# Antibody variants against an archaeal NAC domain

A glutamate projects from one strand of the target, within reach of both chains of the starting antibody. It belongs to the NAC-A/B domain of the nascent polypeptide-associated complex protein from Methanosarcina mazei. The site around it includes an N-terminal helix, several strands and their adjoining loops.

Target sequence: GMNPAKMKQMMKQMGIDVKELKDVEEVVIKTADSNIVIENANVTIMTVQGSETYQIVGDVKEVPKSLEI

Starting antibody Fv: VH: QVQLVQSGAEVKKPGASVKVSCKASGYTFTDYGMHWVRQAPGQGLEWMGYIRPDSGRAKYAQNFQDRVTMTRDTSISTAYMELSRLRSDDTAVYYCAREPEGPLFGQLDYWGQGTTVTVSS VL: DIVMSQSPSSLSASVGDRVTITCKSSQSIGNILLALNYLAWYQQKPGKSPKLLIYWASFRASGVPDRFSGSGSGTDFTLTISSLQPEDFATYYCQQYITPVTFGQGTKLEIK

Here is the predicted structure of the unmutated complex.
Amino acid sequence: GMNPAKMKQMMKQMGIDVKELKDVEEVVIKTADSNIVIENANVTIMTVQGSETYQIVGDVKEVPKSLEI
Amino acid sequence: QVQLVQSGAEVKKPGASVKVSCKASGYTFTDYGMHWVRQAPGQGLEWMGYIRPDSGRAKYAQNFQDRVTMTRDTSISTAYMELSRLRSDDTAVYYCAREPEGPLFGQLDYWGQGTTVTVSS
Amino acid sequence: DIVMSQSPSSLSASVGDRVTITCKSSQSIGNILLALNYLAWYQQKPGKSPKLLIYWASFRASGVPDRFSGSGSGTDFTLTISSLQPEDFATYYCQQYITPVTFGQGTKLEIK
Repeated sequence: GMNPAKMKQMMKQMGIDVKELKDVEEVVIKTADSNIVIENANVTIMTVQGSETYQIVGDVKEVPKSLEI
Repeated sequence: QVQLVQSGAEVKKPGASVKVSCKASGYTFTDYGMHWVRQAPGQGLEWMGYIRPDSGRAKYAQNFQDRVTMTRDTSISTAYMELSRLRSDDTAVYYCAREPEGPLFGQLDYWGQGTTVTVSS
Repeated sequence: DIVMSQSPSSLSASVGDRVTITCKSSQSIGNILLALNYLAWYQQKPGKSPKLLIYWASFRASGVPDRFSGSGSGTDFTLTISSLQPEDFATYYCQQYITPVTFGQGTKLEIK
């Protein structure tokens, strides 16, 4: 176990970029039938060879879409 | 060398407000988040929120959202926490505590000495 | 909204004992991409401010004696004191910091 800063630097040297987004208020995932809303979200983005992977942790709720749109 | 020095004890009546100060020294004030945590007599630690001194952006715990304001004055490296509409169950020791800058940090590495706020009629 | 539950609420032990305190989170507090856990432990002596002992579940803060160690992942975490000293009488708190912050209710350690 090395400290997190050294770990990120070593991963970057190996072609793995890790970024945490600051001050995220919410994440919204829109689907055909509902929206998934994640509040107080902690978001980490890992990029490997142009591909992005997201870890999202927070207060999750699912909101059905309105047919009035 | 890092030091967080808080303002002195306060005695307040229900319905009043209290503003606690936390003066930082020994580090670059704007590089580190500042949290506020309180502890009622004989009870555990309760997180109230944080402020980012560089921007002034703050985030509050749900329980305090409508009563707490966190501010800072970067010219004197001082953070403030104001709690309004005080009740007797707000009697507690109030701490400021520093977190390192960055999304991979969130531990509270240095704490102020605490400010006792007593709310009584 | 992540609840942190500590066990036991209090315990008594003798100098030299190995002491284990557990902390459970209501949800995973791990960063799967970095294999790190957003978990800290604090020691608070009566009348004093809390002191950081452990961060990222297993890293000792500067100046913390080797007898203190942290372990665990996901939802289950442990603070261990390998050989209890008289100065270790205190209350211990765990803390998650993945979204935003909650503390465990504390574990009071009394030394016989």

Every structure here is computed, and each effect on binding is a judgment drawn from a prediction model's view of the interface, not a measurement. Antibody residues carry H: for the heavy chain or L: for the light chain, while target residues, such as that glutamate, E20, have no prefix. Numbering runs sequentially along each chain. Each mutant is ranked against the template, the best design so far, and its swaps carry forward only if it becomes the new template.

## The light chain on the strands and N-terminus

Mutant 1 combines L:G30L in CDR-L1 with L:I98L in CDR-L3, and its predicted binding is about the same. Leucine at L:98 keeps the backbone hydrogen bond to N42 and still rests against N42 and V57, as suits an exchange of similar hydrophobic side chains. L:30 loses its backbone hydrogen bond to Q55 and only grazes that residue. The starting design remains the template.

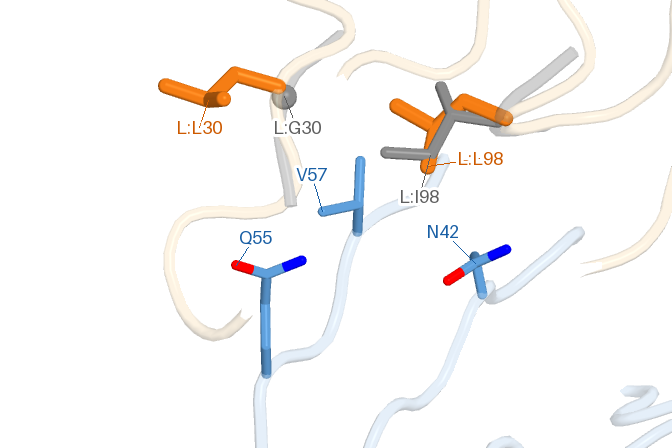
L:I98L and L:G30L, with old side chains in gray, new ones in orange, and target residues N42, Q55 and V57 in blue. Dashes in these pictures mark polar contacts in a single prediction; a bond that most other predictions lack is treated as absent in the text.

Mutant 2 pairs L:G30L with L:F59L in CDR-L2 and is predicted to bind far more tightly. The phenylalanine at L:59 lies against M2 and N3, and the leucine reaches G1 as well. L:30 keeps its bond to Q55 this time, while H:R57 gains contact with D23 and a salt bridge to E25. A smaller side chain may fit the target's N-terminus better, but neither swap is tested alone. Both enter the template.

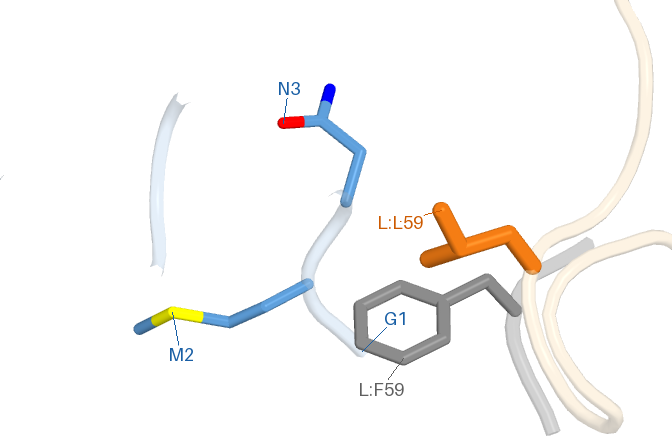
L:F59L beside target residues G1, M2 and N3.

## The charged stretch from E20 to E25

With H:R57N in CDR-H2 and L:Y38L in CDR-L1, mutant 3 is expected to be a weaker binder. The short, neutral asparagine loses the salt bridge to E25 and only brushes D23. Leucine cannot replace the tyrosine's hydrogen bond to E20. The pose also shifts, and H:R52 loses its salt bridge to D23. Removing partners for these acidic residues plausibly outweighs the new contacts with K22, and both swaps are dropped.

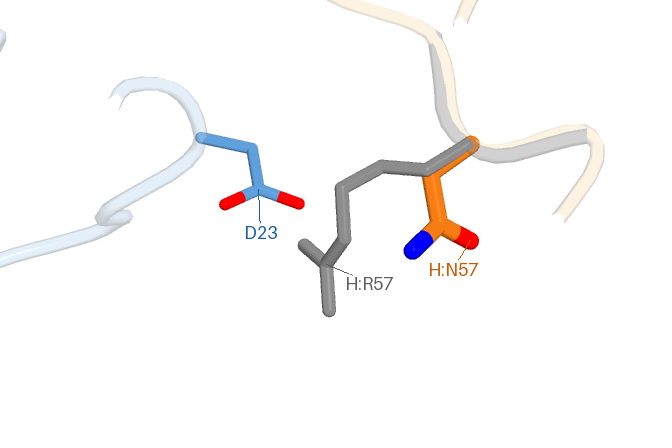
H:R57N near target residue D23, with the old binder laid onto the new pose.

Mutant 4 carries H:D54Y in CDR-H2 and H:P103E in CDR-H3, and the modelled interaction holds about level. H:54 has no stable contact in either form. The proline touches E20 and shares a backbone hydrogen bond with D23, whereas the glutamate lies against K22, close to the like charge of D23. H:L104 gains contact with K22 while H:R57 loses its salt bridge, so gains and losses may cancel. The template stands.

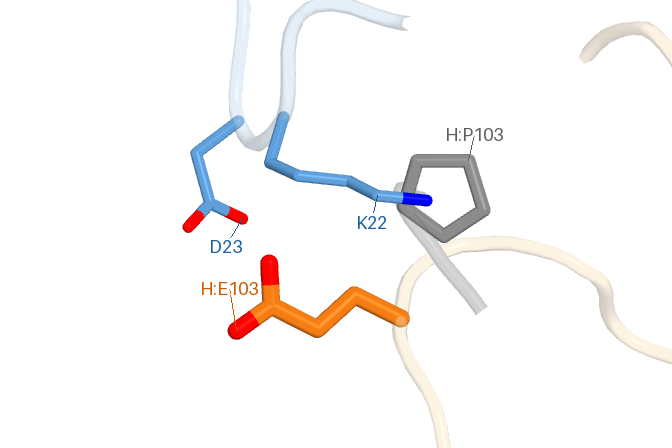
H:P103E near target residues K22 and D23, with the old binder laid onto the new pose.

## CDR-H3 and CDR-L1 across the strands and helix

Mutant 5, with H:P103R and the CDR-L1 swaps L:N31S and L:L36I, is predicted to bind more weakly. Arginine forms a salt bridge with E20 but gives up the backbone bond to D23. Serine at L:31 hydrogen-bonds to Q55 instead of T44, and isoleucine at L:36 keeps the contacts with N3, P4 and M7. The lost hydrogen bonds may matter more than the added charge pair. None of the swaps is kept.

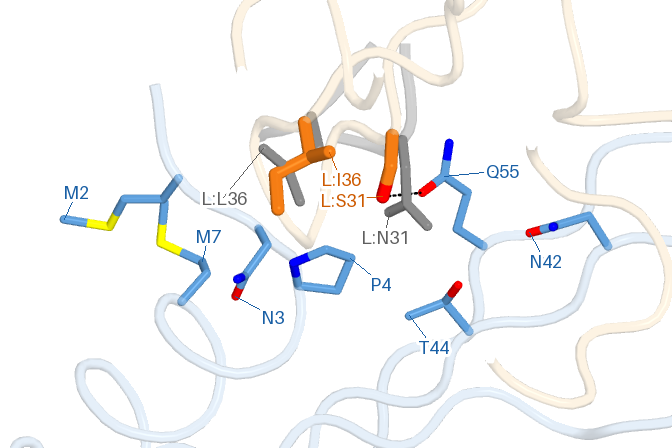
L:L36I and L:N31S among target residues including N3, P4, M7, T44 and Q55.

In mutant 6, H:L104I and L:L34I leave predicted binding essentially unchanged. H:104 moves its contact from D23 to E20. Leucine at L:34 spans K8 on the helix and V18 and E20 on the strand, while isoleucine retains only V18. Both positions seem to tolerate different branching, and the template stays.

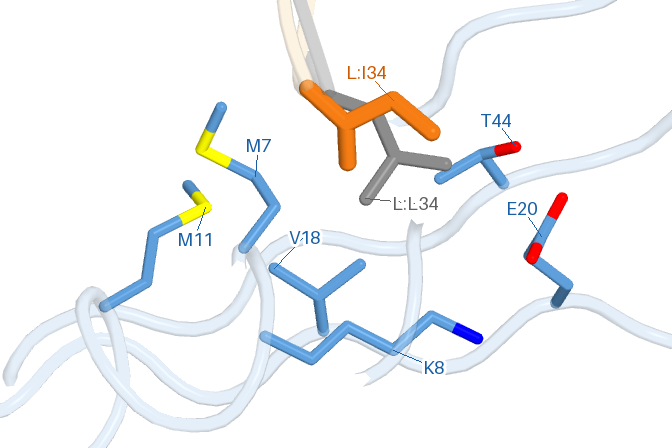
L:L34I among target residues including K8, M11, V18 and E20.

Mutant 7 brings together H:P103D, L:N31L and L:L34I, and the modelled interaction gets much weaker. Aspartate trades the proline's contacts for a salt bridge to K8 and backbone bonds to E20 and K22. Leucine at L:31 touches T44 and Q55, but its side chain cannot hydrogen-bond to either. L:I34, tolerated in mutant 6, sits against M11 and V18. Covering polar groups with a hydrocarbon at L:31 is a plausible cost, although the rearranged CDR-H3 contacts could also contribute. The mutant is set aside.

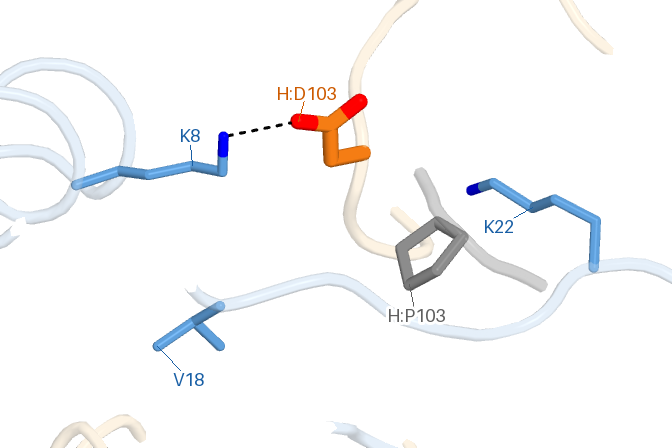
H:P103D with target residues K8, V18 and K22, the old binder laid onto the new pose.

## Contacts around the site

Mutant 8 has H:R52H in CDR-H2, L:L59S and L:I98V, and by the model it is far less likely to bind. In the template, H:R52 forms a salt bridge with D23, L:L59 covers the N-terminus, and L:I98 meets N42 and V57. Each swap shortens a side chain, and histidine also largely removes a positive charge. The model cannot place this mutant reliably, so there are no new contacts to show which change matters. The template is retained.

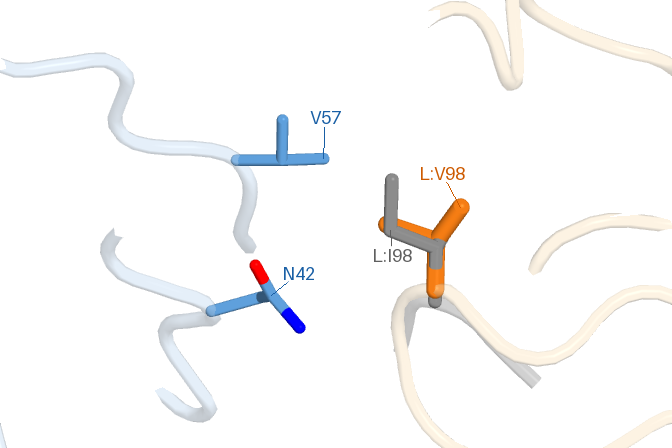
L:I98V with target residues N42 and V57.

For mutant 9, with L:L30Q and L:L34T, expected binding is about the same. Glutamine loses the backbone bond to Q55, and threonine touches M7 in place of K8, V18 and E20. New CDR-H3 contacts with L21 and K22 may compensate. Neither leucine appears essential, but both stay in the template.

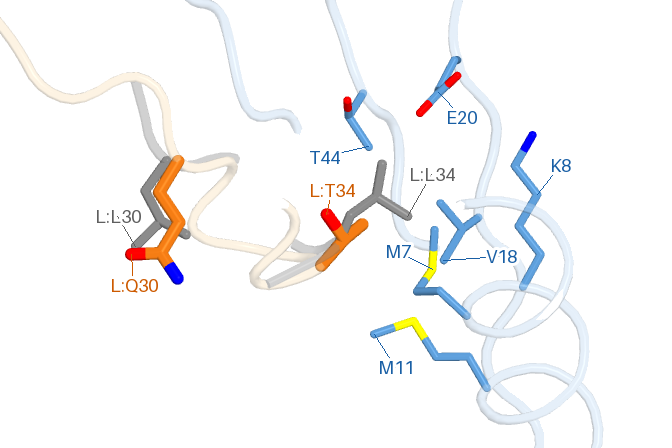
L:L34T and L:L30Q with target residues including M7, K8, V18 and E20.

## CDR-H3 near K22 and CDR-L3 near N40

Mutant 10 combines H:P103E, H:F105L and L:P100T and is expected to be a stronger binder. The glutamate gives up the proline's contacts with E20 and D23 and forms a salt bridge with K22. H:105 has no lasting contact before or after, and L:100 touches N40 either way. The charge pair may help, but H:P103E also appears in mutant 4 without a gain, so any benefit seems to depend on its neighbours. All three swaps join the template.

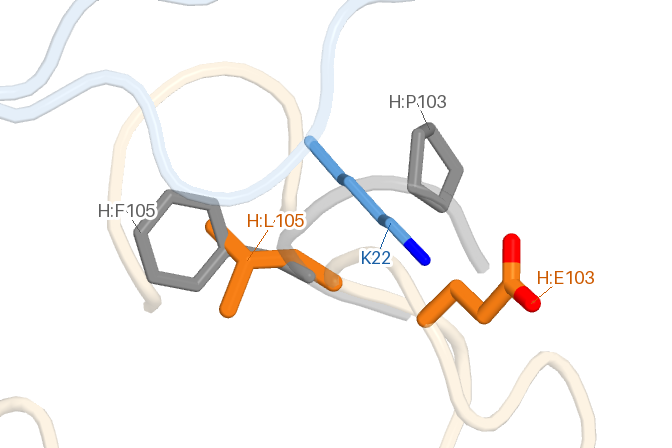
H:P103E and H:F105L with target residue K22, the old binder laid onto the new pose.

Adding H:L104T and L:T99Y gives mutant 11, which is predicted to bind slightly more tightly. Leucine at H:104 touches E20 and K22, whereas threonine stays against E20 and hydrogen-bonds to it. Tyrosine at L:99 keeps the contacts with N40, V57 and G58 and extends to a hydrogen bond with D59. Each swap offers a hydroxyl group near a carboxylate, which may explain the small gain. This mutant becomes the template.

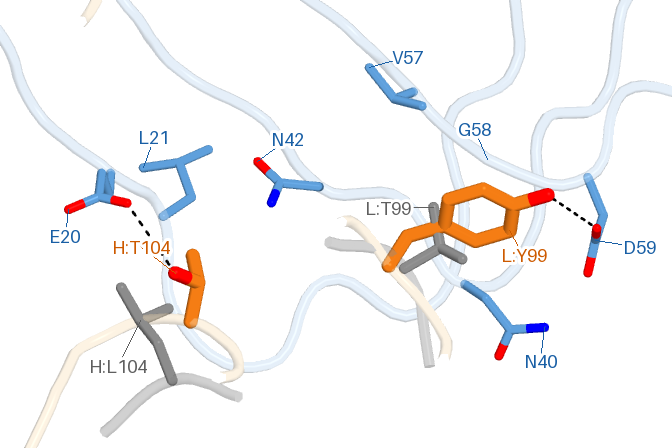
L:T99Y and H:L104T with target residues including E20, N40, V57 and D59.

Mutant 12 introduces H:Q107K in CDR-H3 and L:Y99G, and its predicted binding is far weaker. H:107 makes no stable contact as either residue. Glycine removes the tyrosine's broad packing and its bond to D59, leaving only glancing contact with N40, A41 and N42. H:T104 also loses its bond to E20. The missing ring is the likelier cause, though an indirect effect of the lysine is possible. Neither swap carries forward.

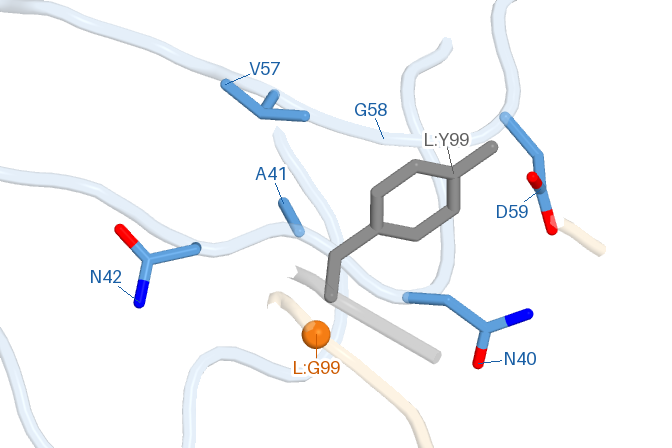
L:Y99G beside target residues N40 to N42 and V57 to D59.

## CDR-H2 beside D23 and E25

With H:R57N and the CDR-L1 swap L:A35L, mutant 13 is about as likely to bind as the template, by the model. Asparagine again loses the E25 salt bridge, and L:35 goes from skimming M7 to no stable contact. New links from H:Y50 to D23 and H:E101 to K22 may offset the loss. This hints that L:Y38L is the costlier swap in mutant 3, although the backgrounds differ. The template does not change.

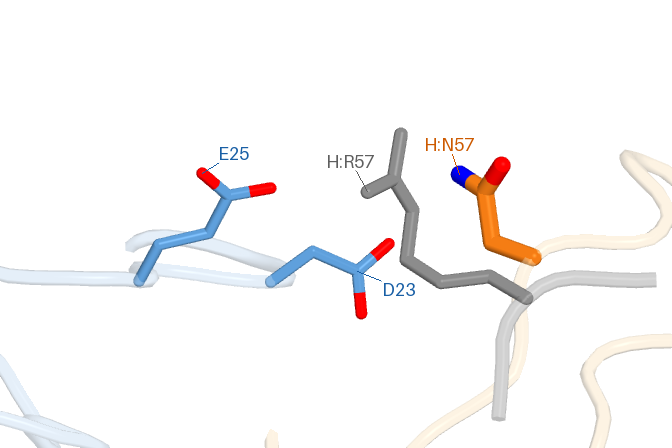
H:R57N beside target residues D23 and E25.

In mutant 14, H:R57Y and H:E103Y weaken the modelled interaction. Tyrosine at H:57 still lies against D23 but replaces the E25 salt bridge with a hydrogen bond. Tyrosine at H:103 leaves E20 and only brushes L21, K22 and D23, while H:T104 loses its bond to E20. Bulky neutral rings may suit this charged stretch less well, and the swaps are not kept.

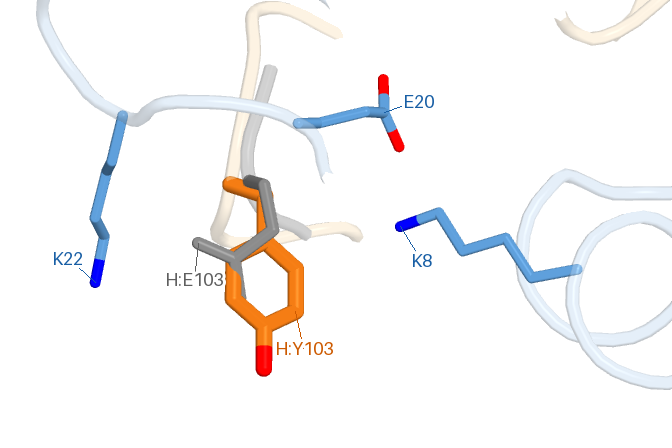
H:E103Y with target residues K8, E20 and K22.

## The whole interface

Mutant 11 ranks highest in the series. It carries H:P103E, H:L104T, H:F105L, L:G30L, L:F59L, L:T99Y and L:P100T. It is predicted to bind far more tightly than the starting design, though confidence in its interface is only moderate.

Final design: VH: QVQLVQSGAEVKKPGASVKVSCKASGYTFTDYGMHWVRQAPGQGLEWMGYIRPDSGRAKYAQNFQDRVTMTRDTSISTAYMELSRLRSDDTAVYYCAREPEGETLGQLDYWGQGTTVTVSS VL: DIVMSQSPSSLSASVGDRVTITCKSSQSILNILLALNYLAWYQQKPGKSPKLLIYWASLRASGVPDRFSGSGSGTDFTLTISSLQPEDFATYYCQQYIYTVTFGQGTKLEIK

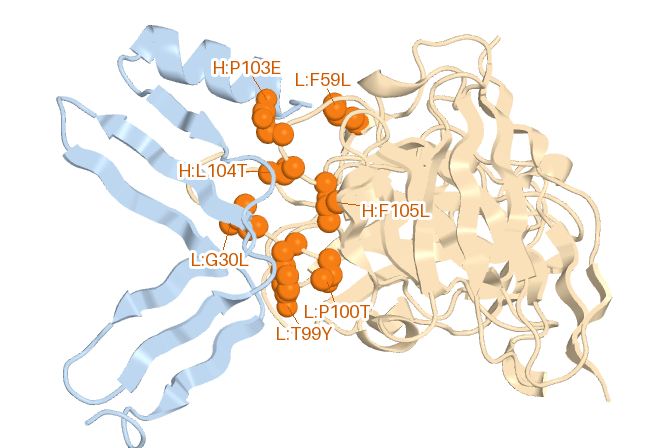
The final complex, with the target in pale blue, the binder in pale orange, and side chains that differ from the start as orange spheres.

The predictions favor hydrophobic light-chain residues over the N-terminus, helix and strands: L:L59, L:W56 and L:L36 between G1 and M7, L:L33 against T44 and M46, and isoleucine or leucine at L:98 against V57. Beside these, they favor an asparagine at L:31 to hydrogen-bond with T44 and Q55, and a tyrosine at L:99 to reach from N40 to D59.

Along E20 to E25, they favor charged and polar heavy-chain residues: arginine at H:52 for D23, threonine at H:104 for E20 and, with suitable neighbours, glutamate at H:103. H:R57 pairs with E25 but can be replaced in some settings, and L:30 and L:34 also allow variety.

The model disfavors combinations that strip the side chain from L:99, replace L:N31 or L:Y38, shorten H:52, L:59 and L:98 together, or put aromatic rings at both H:57 and H:103. Because every mutant carries several swaps, each single-position preference remains an inference.